The target was a YopX family protein from Megamonas funiformis.

Target sequence: MDKILFRAKEKKNNTWVYGSYIQKGDTHLILPKGQYRSKKIHLYTLGQYVTTDPYGHDVYEGDILNVDDEYLALVDFDNERRGFVLNSTTLNEPFEDSITEFYVGGNKYDNPELVEEIEKRE

Starting minibinder sequence: MNIRRITVIFEIPKIVRVERAEDIVVIVVEDGGPGIRVPPTLEVTREGDKRIGRVVIEVPLRRGSEVEVFVFDRNDNLLGYLSLIVQ

Here is the predicted structure of the unmutated complex.
């Protein structure tokens, strides 16, 4: 079964919350799994579940992957491809292409230093 | 407290298998209280490439209360949401 999940940082405590995205007027919320009380979120941190890494950790939009122990890449959405891609200085590939080894090494919100590392290689 | 008829309309994602009322769970929350499961009717129609779900419930609610209605599939994916003040 495919799953429809989102994450974002909760406004109240700036910690990650996972669940269903709800927009109630101008308010953006996540409803955590198994609960009926939604949490107000920082919209700019909202990201969709993409896949699960080989070690059982979920990968979300905005995650930074270590690929083949060789480079870092950002999990992003590409409007032209209408799908999630890996972005680095030398790579913009559909996420499901030819990736044999990867794991989540961080994300762009908690680890801006990793984003700088990717961008410096441009 | 009177019985209210509430309709929730939503697009059914292509990866979600929902065809009949037994494929969904509807939860109603009144004024932030406990979630109450309510039996629904479900109609699924097509609009071009999209599948549209129309859920109807009848539930006793207090006038003036804030009500949230959640429609889930059996895998706890949220398919539909509605918030209203009971007239």
């Amino acid at each position: 079964m495919d799953k429809i999940l989102f994450r974002a940082k909760e406004k109240k405590n700036n910690t990650w919350v996972y669940g269903s995205y709800i927009q109630k007027g101008d308010t953006h919320l996540i409803l955590p799994k198994g609960q009926y009380r939604s949490k107000k979120i920082h919209l700019y941190t909202l990201g969709q579940y993409v896949t699960t890494d080989p070690y059982g950790h979920d990968v979300y939009e905005g995650d930074i992957l270590n690929v083949d122990d060789e480079y870092l890449a950002l999990v992003d959405f590409d409007n032209e491809r209408r799908g999630f891609v890996l972005n680095s200085t030398t790579l913009n590939e559909p996420f499901e292409d030819s990736i044999t080894e990867f794991y989540v090494g961080g994300n762009k919100y908690d680890n801006p230093e990793l984003v700088e590392e990717i961008e410096k290689r441009e | 407290m009177n019985i209210r008829r509430i309709t929730v309309i939503f697009e059914i994602p292509k990866i979600v298998r929902v065809e009949r009322a037994e494929d969904i769970v509807v939860i109603v929350v009144e004024d932030g209280g406990p979630g109450i499961r309510v039996p629904p009717t479900l109609e699924v129609t097509r609009e071009g490439d999209k599948r549209i779900g129309r859920v109807v419930i009848e539930v006793p609610l207090r006038r003036g209360s804030e009500v949230e209605v959640f429609v889930f599939d059996r895998n706890d994916n949220l398919l539909g949401y509605l918030s209203l003040i009971v007239q």

All structures and changes in binding described here were predicted by a computational model, and none was measured.

The first step, Phe72Trp in the binder, ranked lower than the starting design, which remained the template, the best design so far and the base for the next mutation. Phe72, on strand 5, had rested against the target's Leu31 and Tyr36. With tryptophan there, the binder could not be placed on the target with confidence, so a poor fit of the larger ring in these surroundings was only a possible explanation.

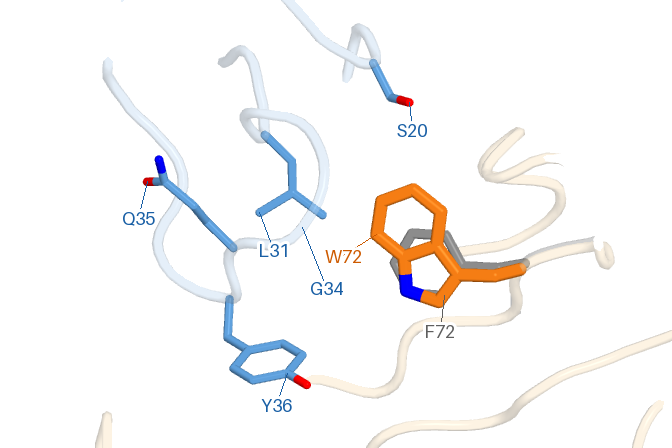
Phe72Trp beside target Leu31 and Tyr36, with the old side chain in gray, the new one in orange and target residues in blue. Throughout, dashed lines are the polar contacts of just the one model drawn; the discussion ignores those that don't recur across predictions.

Leu78Arg was predicted to destabilize the complex greatly. The binder's loop residue Leu78 had lain against target Ser20 and Ile22, and the variant had no reliable docked position. Arginine probably suited this patch badly, since burying a charge beside a hydrocarbon side chain such as isoleucine is costly.

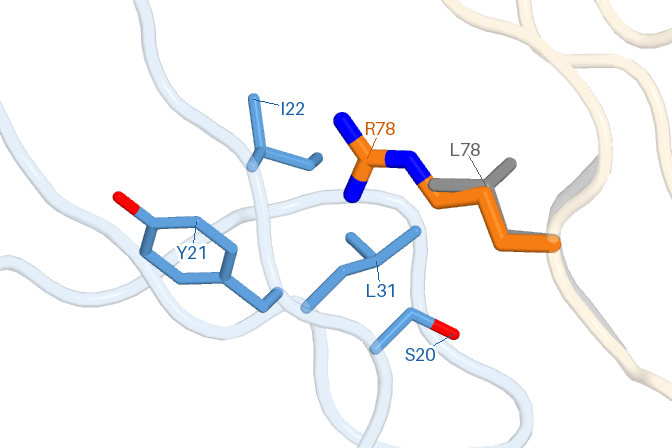
Leu78Arg, overlaid on the template's pose, with target Ser20, Tyr21, Ile22 and Leu31.

With Val16Leu + Ile27Met + Phe72Tyr, the modelled interaction got much weaker. In the template, loop residue Val16 had only grazed target Ile4, while Ile27 on strand 2 and Phe72 both met target Tyr36. A longer methionine and an added hydroxyl may have crowded that tyrosine, but the new arrangement was uncertain and no single mutation could be blamed.

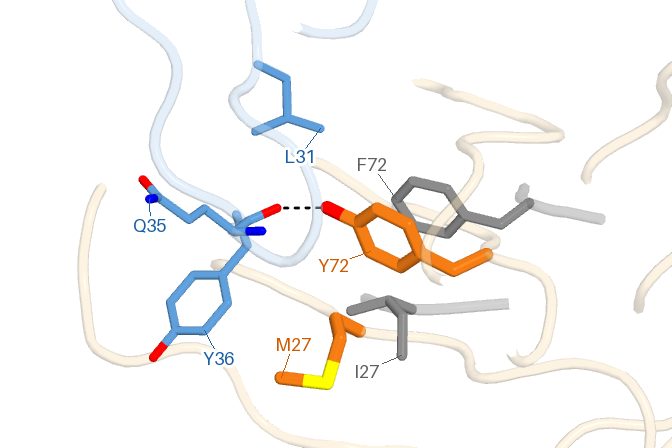
Phe72Tyr and Ile27Met near target Leu31, Gln35 and Tyr36.

Ile15Phe outperformed the starting design in silico and became the template. From its binder loop, isoleucine had touched target Asp2 and Ile4. Phenylalanine kept those contacts and also reached Met1 and Lys3. The broad, flat ring seemed to cover more of the target's N-terminal stretch, where even charged residues offer backbone and methylene groups to pack against.

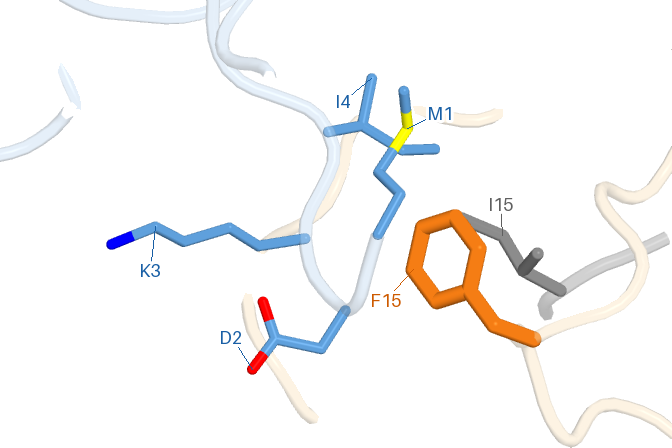
Ile15Phe with target Met1, Asp2, Lys3 and Ile4.

Next came Tyr81Arg, which ranked far below the Phe15 template. Tyr81, on binder strand 6, had leaned on target Ile22, and no dependable complex emerged without it. As at position 78, arginine had replaced a side chain covering Ile22, which suggested that this part of the target preferred a nonpolar surface to a charge.

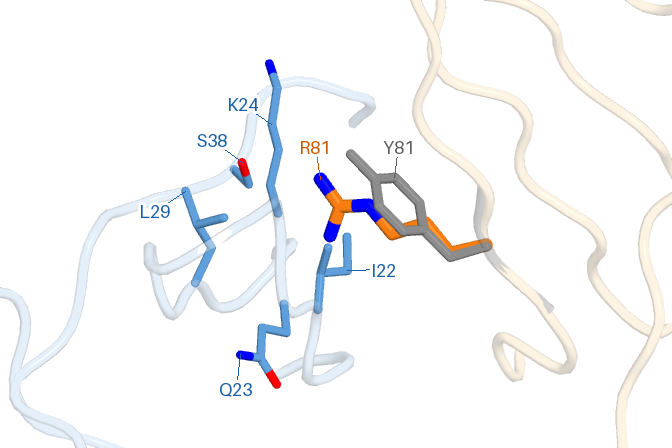
Tyr81Arg, superimposed on the template's pose, near target Ile22, Gln23 and Lys24.

Phe72Trp, now tried in the presence of Phe15, was expected to hurt binding considerably. The template's Phe72 still sat against target Leu31 and Tyr36, whereas the tryptophan variant again lacked a trustworthy placement. The extra packing at the target's N-terminus had apparently done nothing to accommodate a larger ring here.

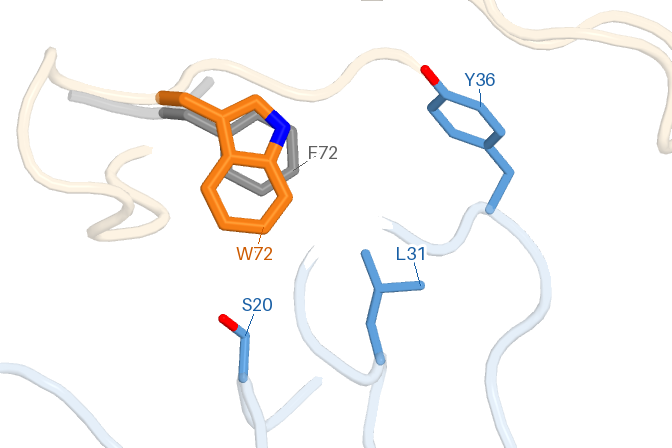
Phe72Trp with target Ser20, Leu31 and Tyr36.

Phe15His underperformed in silico by a wide margin. Phenylalanine had spanned target Met1 through Ile4, but where histidine would sit was left unresolved. Histidine is also flat and aromatic, yet it is smaller and much more polar, so ring shape alone seemed insufficient at this position.

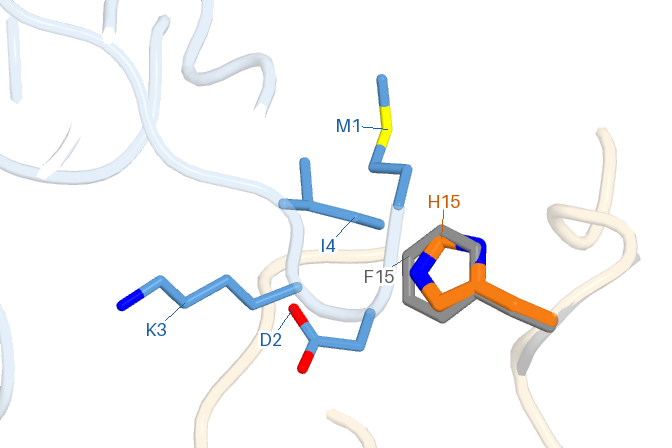
Phe15His, laid over the template's pose, alongside target Met1 through Ile4.

The step Glu68Leu + Phe70Leu + Leu78Val was predicted to destabilize the complex severely. On the template's strand 5, Glu68 had formed a salt bridge with target Lys24, and Phe70 had contacted target Ile22 and Leu31. The binder's Leu78 had covered target Ser20 and Ile22. The variant gave no convincing bound arrangement. Removing a charge partner while shrinking two hydrophobic side chains offered several plausible causes, which this step could not separate.

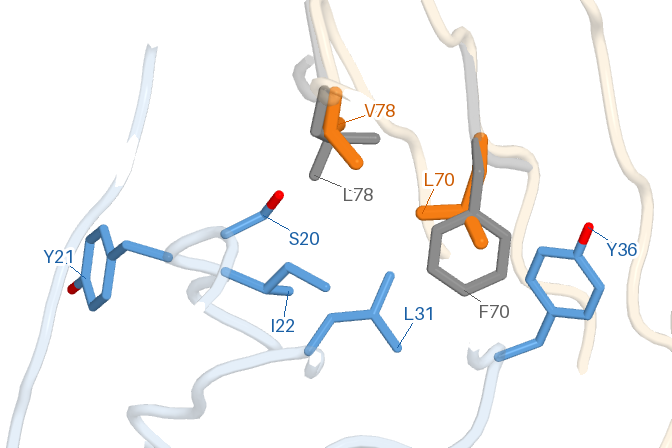
Leu78Val and Phe70Leu, overlaid on the template's pose, with target Ser20, Ile22, Leu31 and Tyr36.

Tyr81Leu made the modelled interaction much weaker. The tyrosine's contact with target Ile22 gave way to a complex too uncertain to interpret. Because leucine is hydrophobic and fared poorly too, charge could not be the whole explanation at binder position 81. Both replacements fitted a need for the breadth of an aromatic ring.

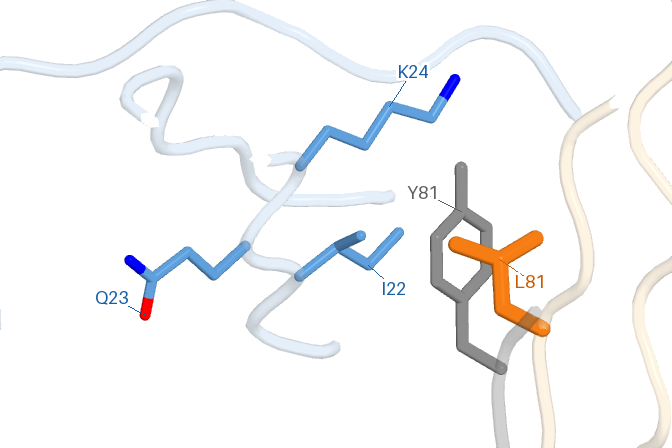
Tyr81Leu beside target Ile22, Gln23 and Lys24.

Phe15Leu + Phe70Glu + Ser83Asp ranked far lower than the template. Ser83, on binder strand 6, had touched target Lys24, and an aspartate might in principle have paired with that lysine. However, the step also took one ring away from the target's N-terminus and swapped another, next to target Ile22 and Leu31, for a carboxylate. With no reliable structure, the share of each mutation stayed unknown.

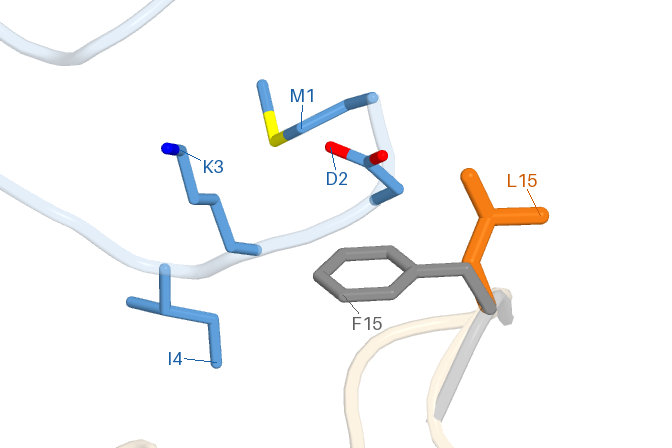
Phe15Leu, superimposed on the template's pose, with target Met1 through Ile4.

The combination Phe72Met + Leu78Val + Ser83Tyr was expected to hurt a great deal. It replaced the ring facing target Leu31 and Tyr36 with a flexible chain, shortened the side chain on target Ser20 and Ile22, and added bulk beside target Lys24. Any of these could have disturbed the fit, and the variant's position on the target was unclear. Leu78Val had now appeared in two large predicted losses, though never alone.

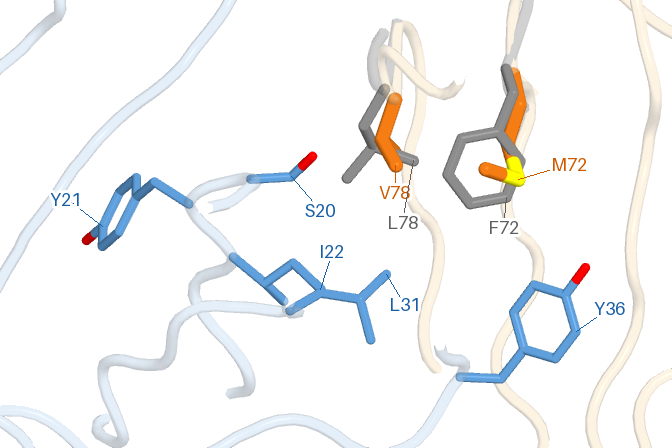
Leu78Val and Phe72Met, laid over the template's pose, near target Ser20, Ile22, Leu31 and Tyr36.

On its own, Phe70Leu underperformed the template in silico. Phenylalanine had contacted target Ile22 and Leu31, while leucine kept Leu31, lost Ile22 and picked up Tyr36. The side chain therefore still reached the hydrophobic patch, but probably filled the space less fully than the ring had.

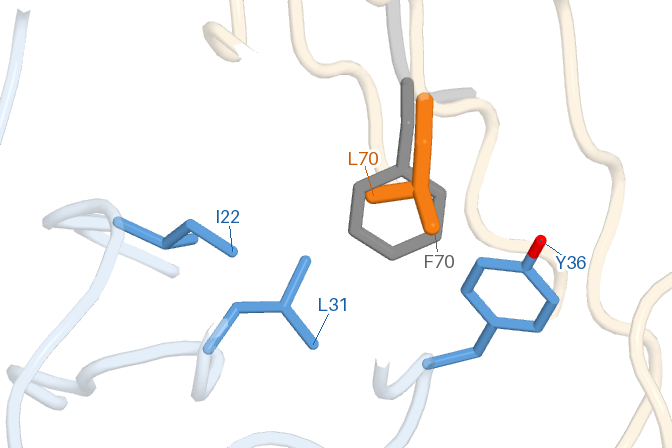
Phe70Leu among target Ile22, Leu31 and Tyr36.

When Phe15Leu was likewise tested singly, the modelled interaction got weaker. Leucine made no consistent contact with the target, where phenylalanine had lain along Met1 through Ile4. Together with the original isoleucine, this suggested that a branched aliphatic side chain covered the stretch less well than a phenyl ring.

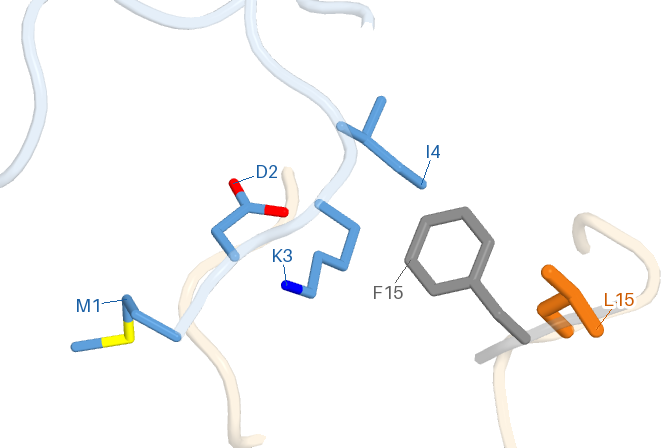
Phe15Leu beside target Met1, Asp2, Lys3 and Ile4.

Phe15Tyr was predicted to destabilize the complex sharply. Only a hydroxyl had been added to the ring that met target Met1 through Ile4, yet the binder no longer docked convincingly. The contacts did not show why. The hydroxyl may have lacked room or a hydrogen-bond partner, which would agree with histidine in pointing to a preference for a nonpolar ring.

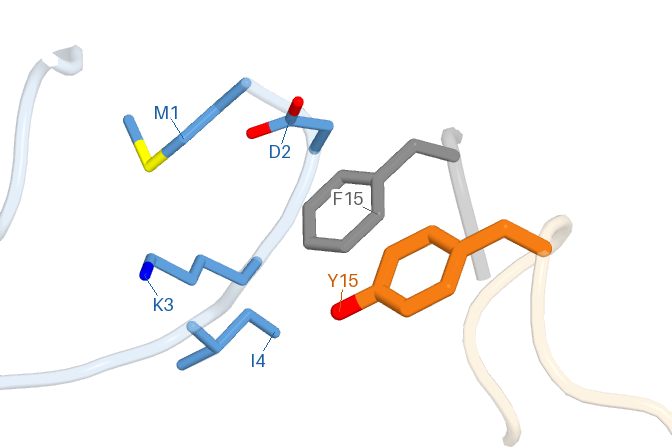
Phe15Tyr with target Met1 through Ile4.

Asp76Ser ranked lower than the template. The binder's loop residue Asp76 had packed against target Lys33, made a backbone hydrogen bond to it and bonded to the backbone of target Gly34. Serine kept only the packing, and neighbouring Asn77 lost both its hydrogen bond and its packing with target Ile4. Binder residues Phe70, Asn75 and Leu78 gained contacts with target Tyr36, Lys33 and Leu31, respectively, but these apparently did not make up for the loop's lost bonds.

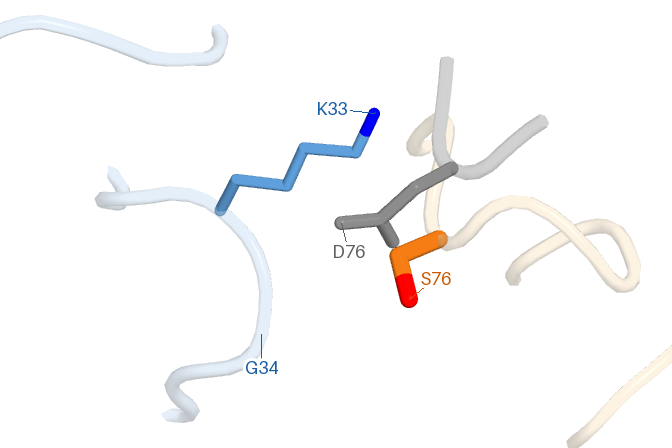
Asp76Ser next to target Lys33 and Gly34.

Ile27Val outperformed the template by a large margin in silico and was carried forward alongside Phe15. This strand 2 position touched target Tyr36 both before and after, so the contacts did not explain the gain. Valine keeps the beta branching that suits a strand while being one carbon smaller, and it may have let the tyrosine settle more comfortably.

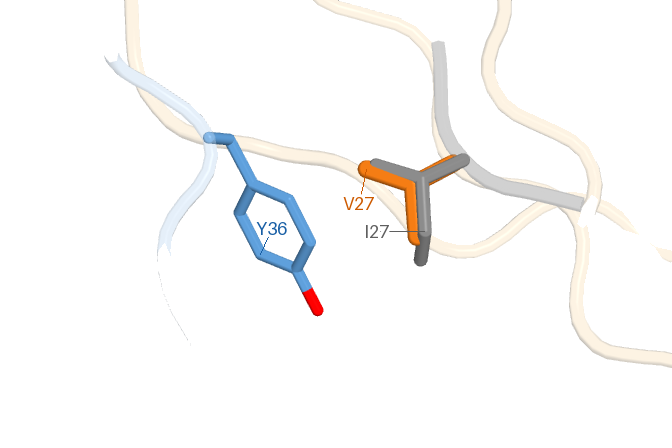
Ile27Val beside target Tyr36.

Pro34Glu + Gly35Ala + Phe72Trp was predicted to stabilize the complex further, and all three mutations joined the template. In the binder loop, position 34 had no lasting target contact as either proline or glutamate, while Ala35 packed against target Tyr36, which glycine had only brushed. Trp72 retained the contacts with target Leu31 and Tyr36 and added a hydrogen bond to Tyr36, something a phenylalanine side chain cannot offer.

Elsewhere, binder Asp76 traded its backbone hydrogen bond with target Lys33 for a salt bridge, Glu66 gained packing against target Lys24, and Phe70 and Leu78 lost touch with target Ile22. Tryptophan had twice ranked lower as a lone mutation, so Val27 or the altered loop may have made room for it. None of the three could be credited individually.

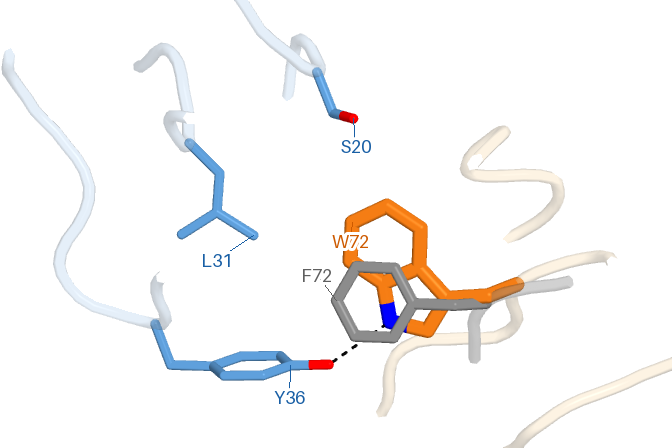
Phe72Trp near target Ser20, Leu31 and Tyr36.

The best design overall carried Ile15Phe + Ile27Val + Pro34Glu + Gly35Ala + Phe72Trp. It ranked far higher than the start, and its interface was predicted with confidence.

Final minibinder sequence: MNIRRITVIFEIPKFVRVERAEDIVVVVVEDGGEAIRVPPTLEVTREGDKRIGRVVIEVPLRRGSEVEVFVWDRNDNLLGYLSLIVQ

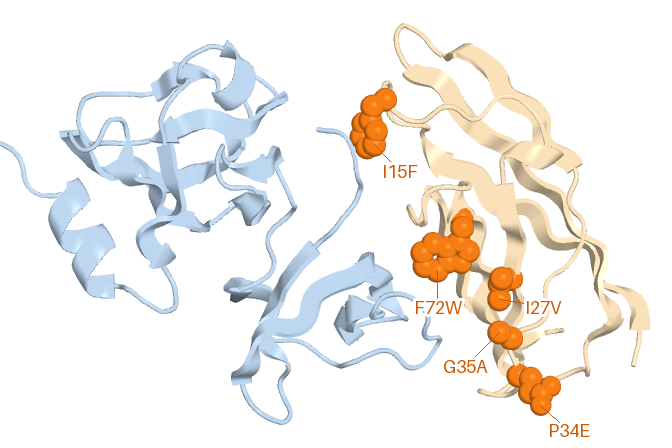
The whole final complex, with the target in pale blue, the binder in pale orange and side chains that differ from the start as orange spheres.

The predictions favored a binder that surrounded target Tyr36 and Leu31 with well-matched hydrophobic side chains: compact ones at Val27, Val29 and Ala35, and aromatic rings at positions 70 and 72. Tryptophan at 72 was favored only in the company of Val27, Glu34 and Ala35. Along the target's N-terminus, phenylalanine was preferred at binder position 15, while Leu78 and Tyr81 were best left in place over target Ser20 and Ile22. Polar binder residues completed the modelled interface, with Glu66 and Glu68 at target Lys24, Asp76 at target Lys33, and Asn77 bonded to the backbone of target Ile4. The changes to avoid, by the same predictions, were polar rings or branched aliphatic chains at binder position 15, arginine at 78 or 81, leucine in place of the rings at 70 or 81, and serine at 76.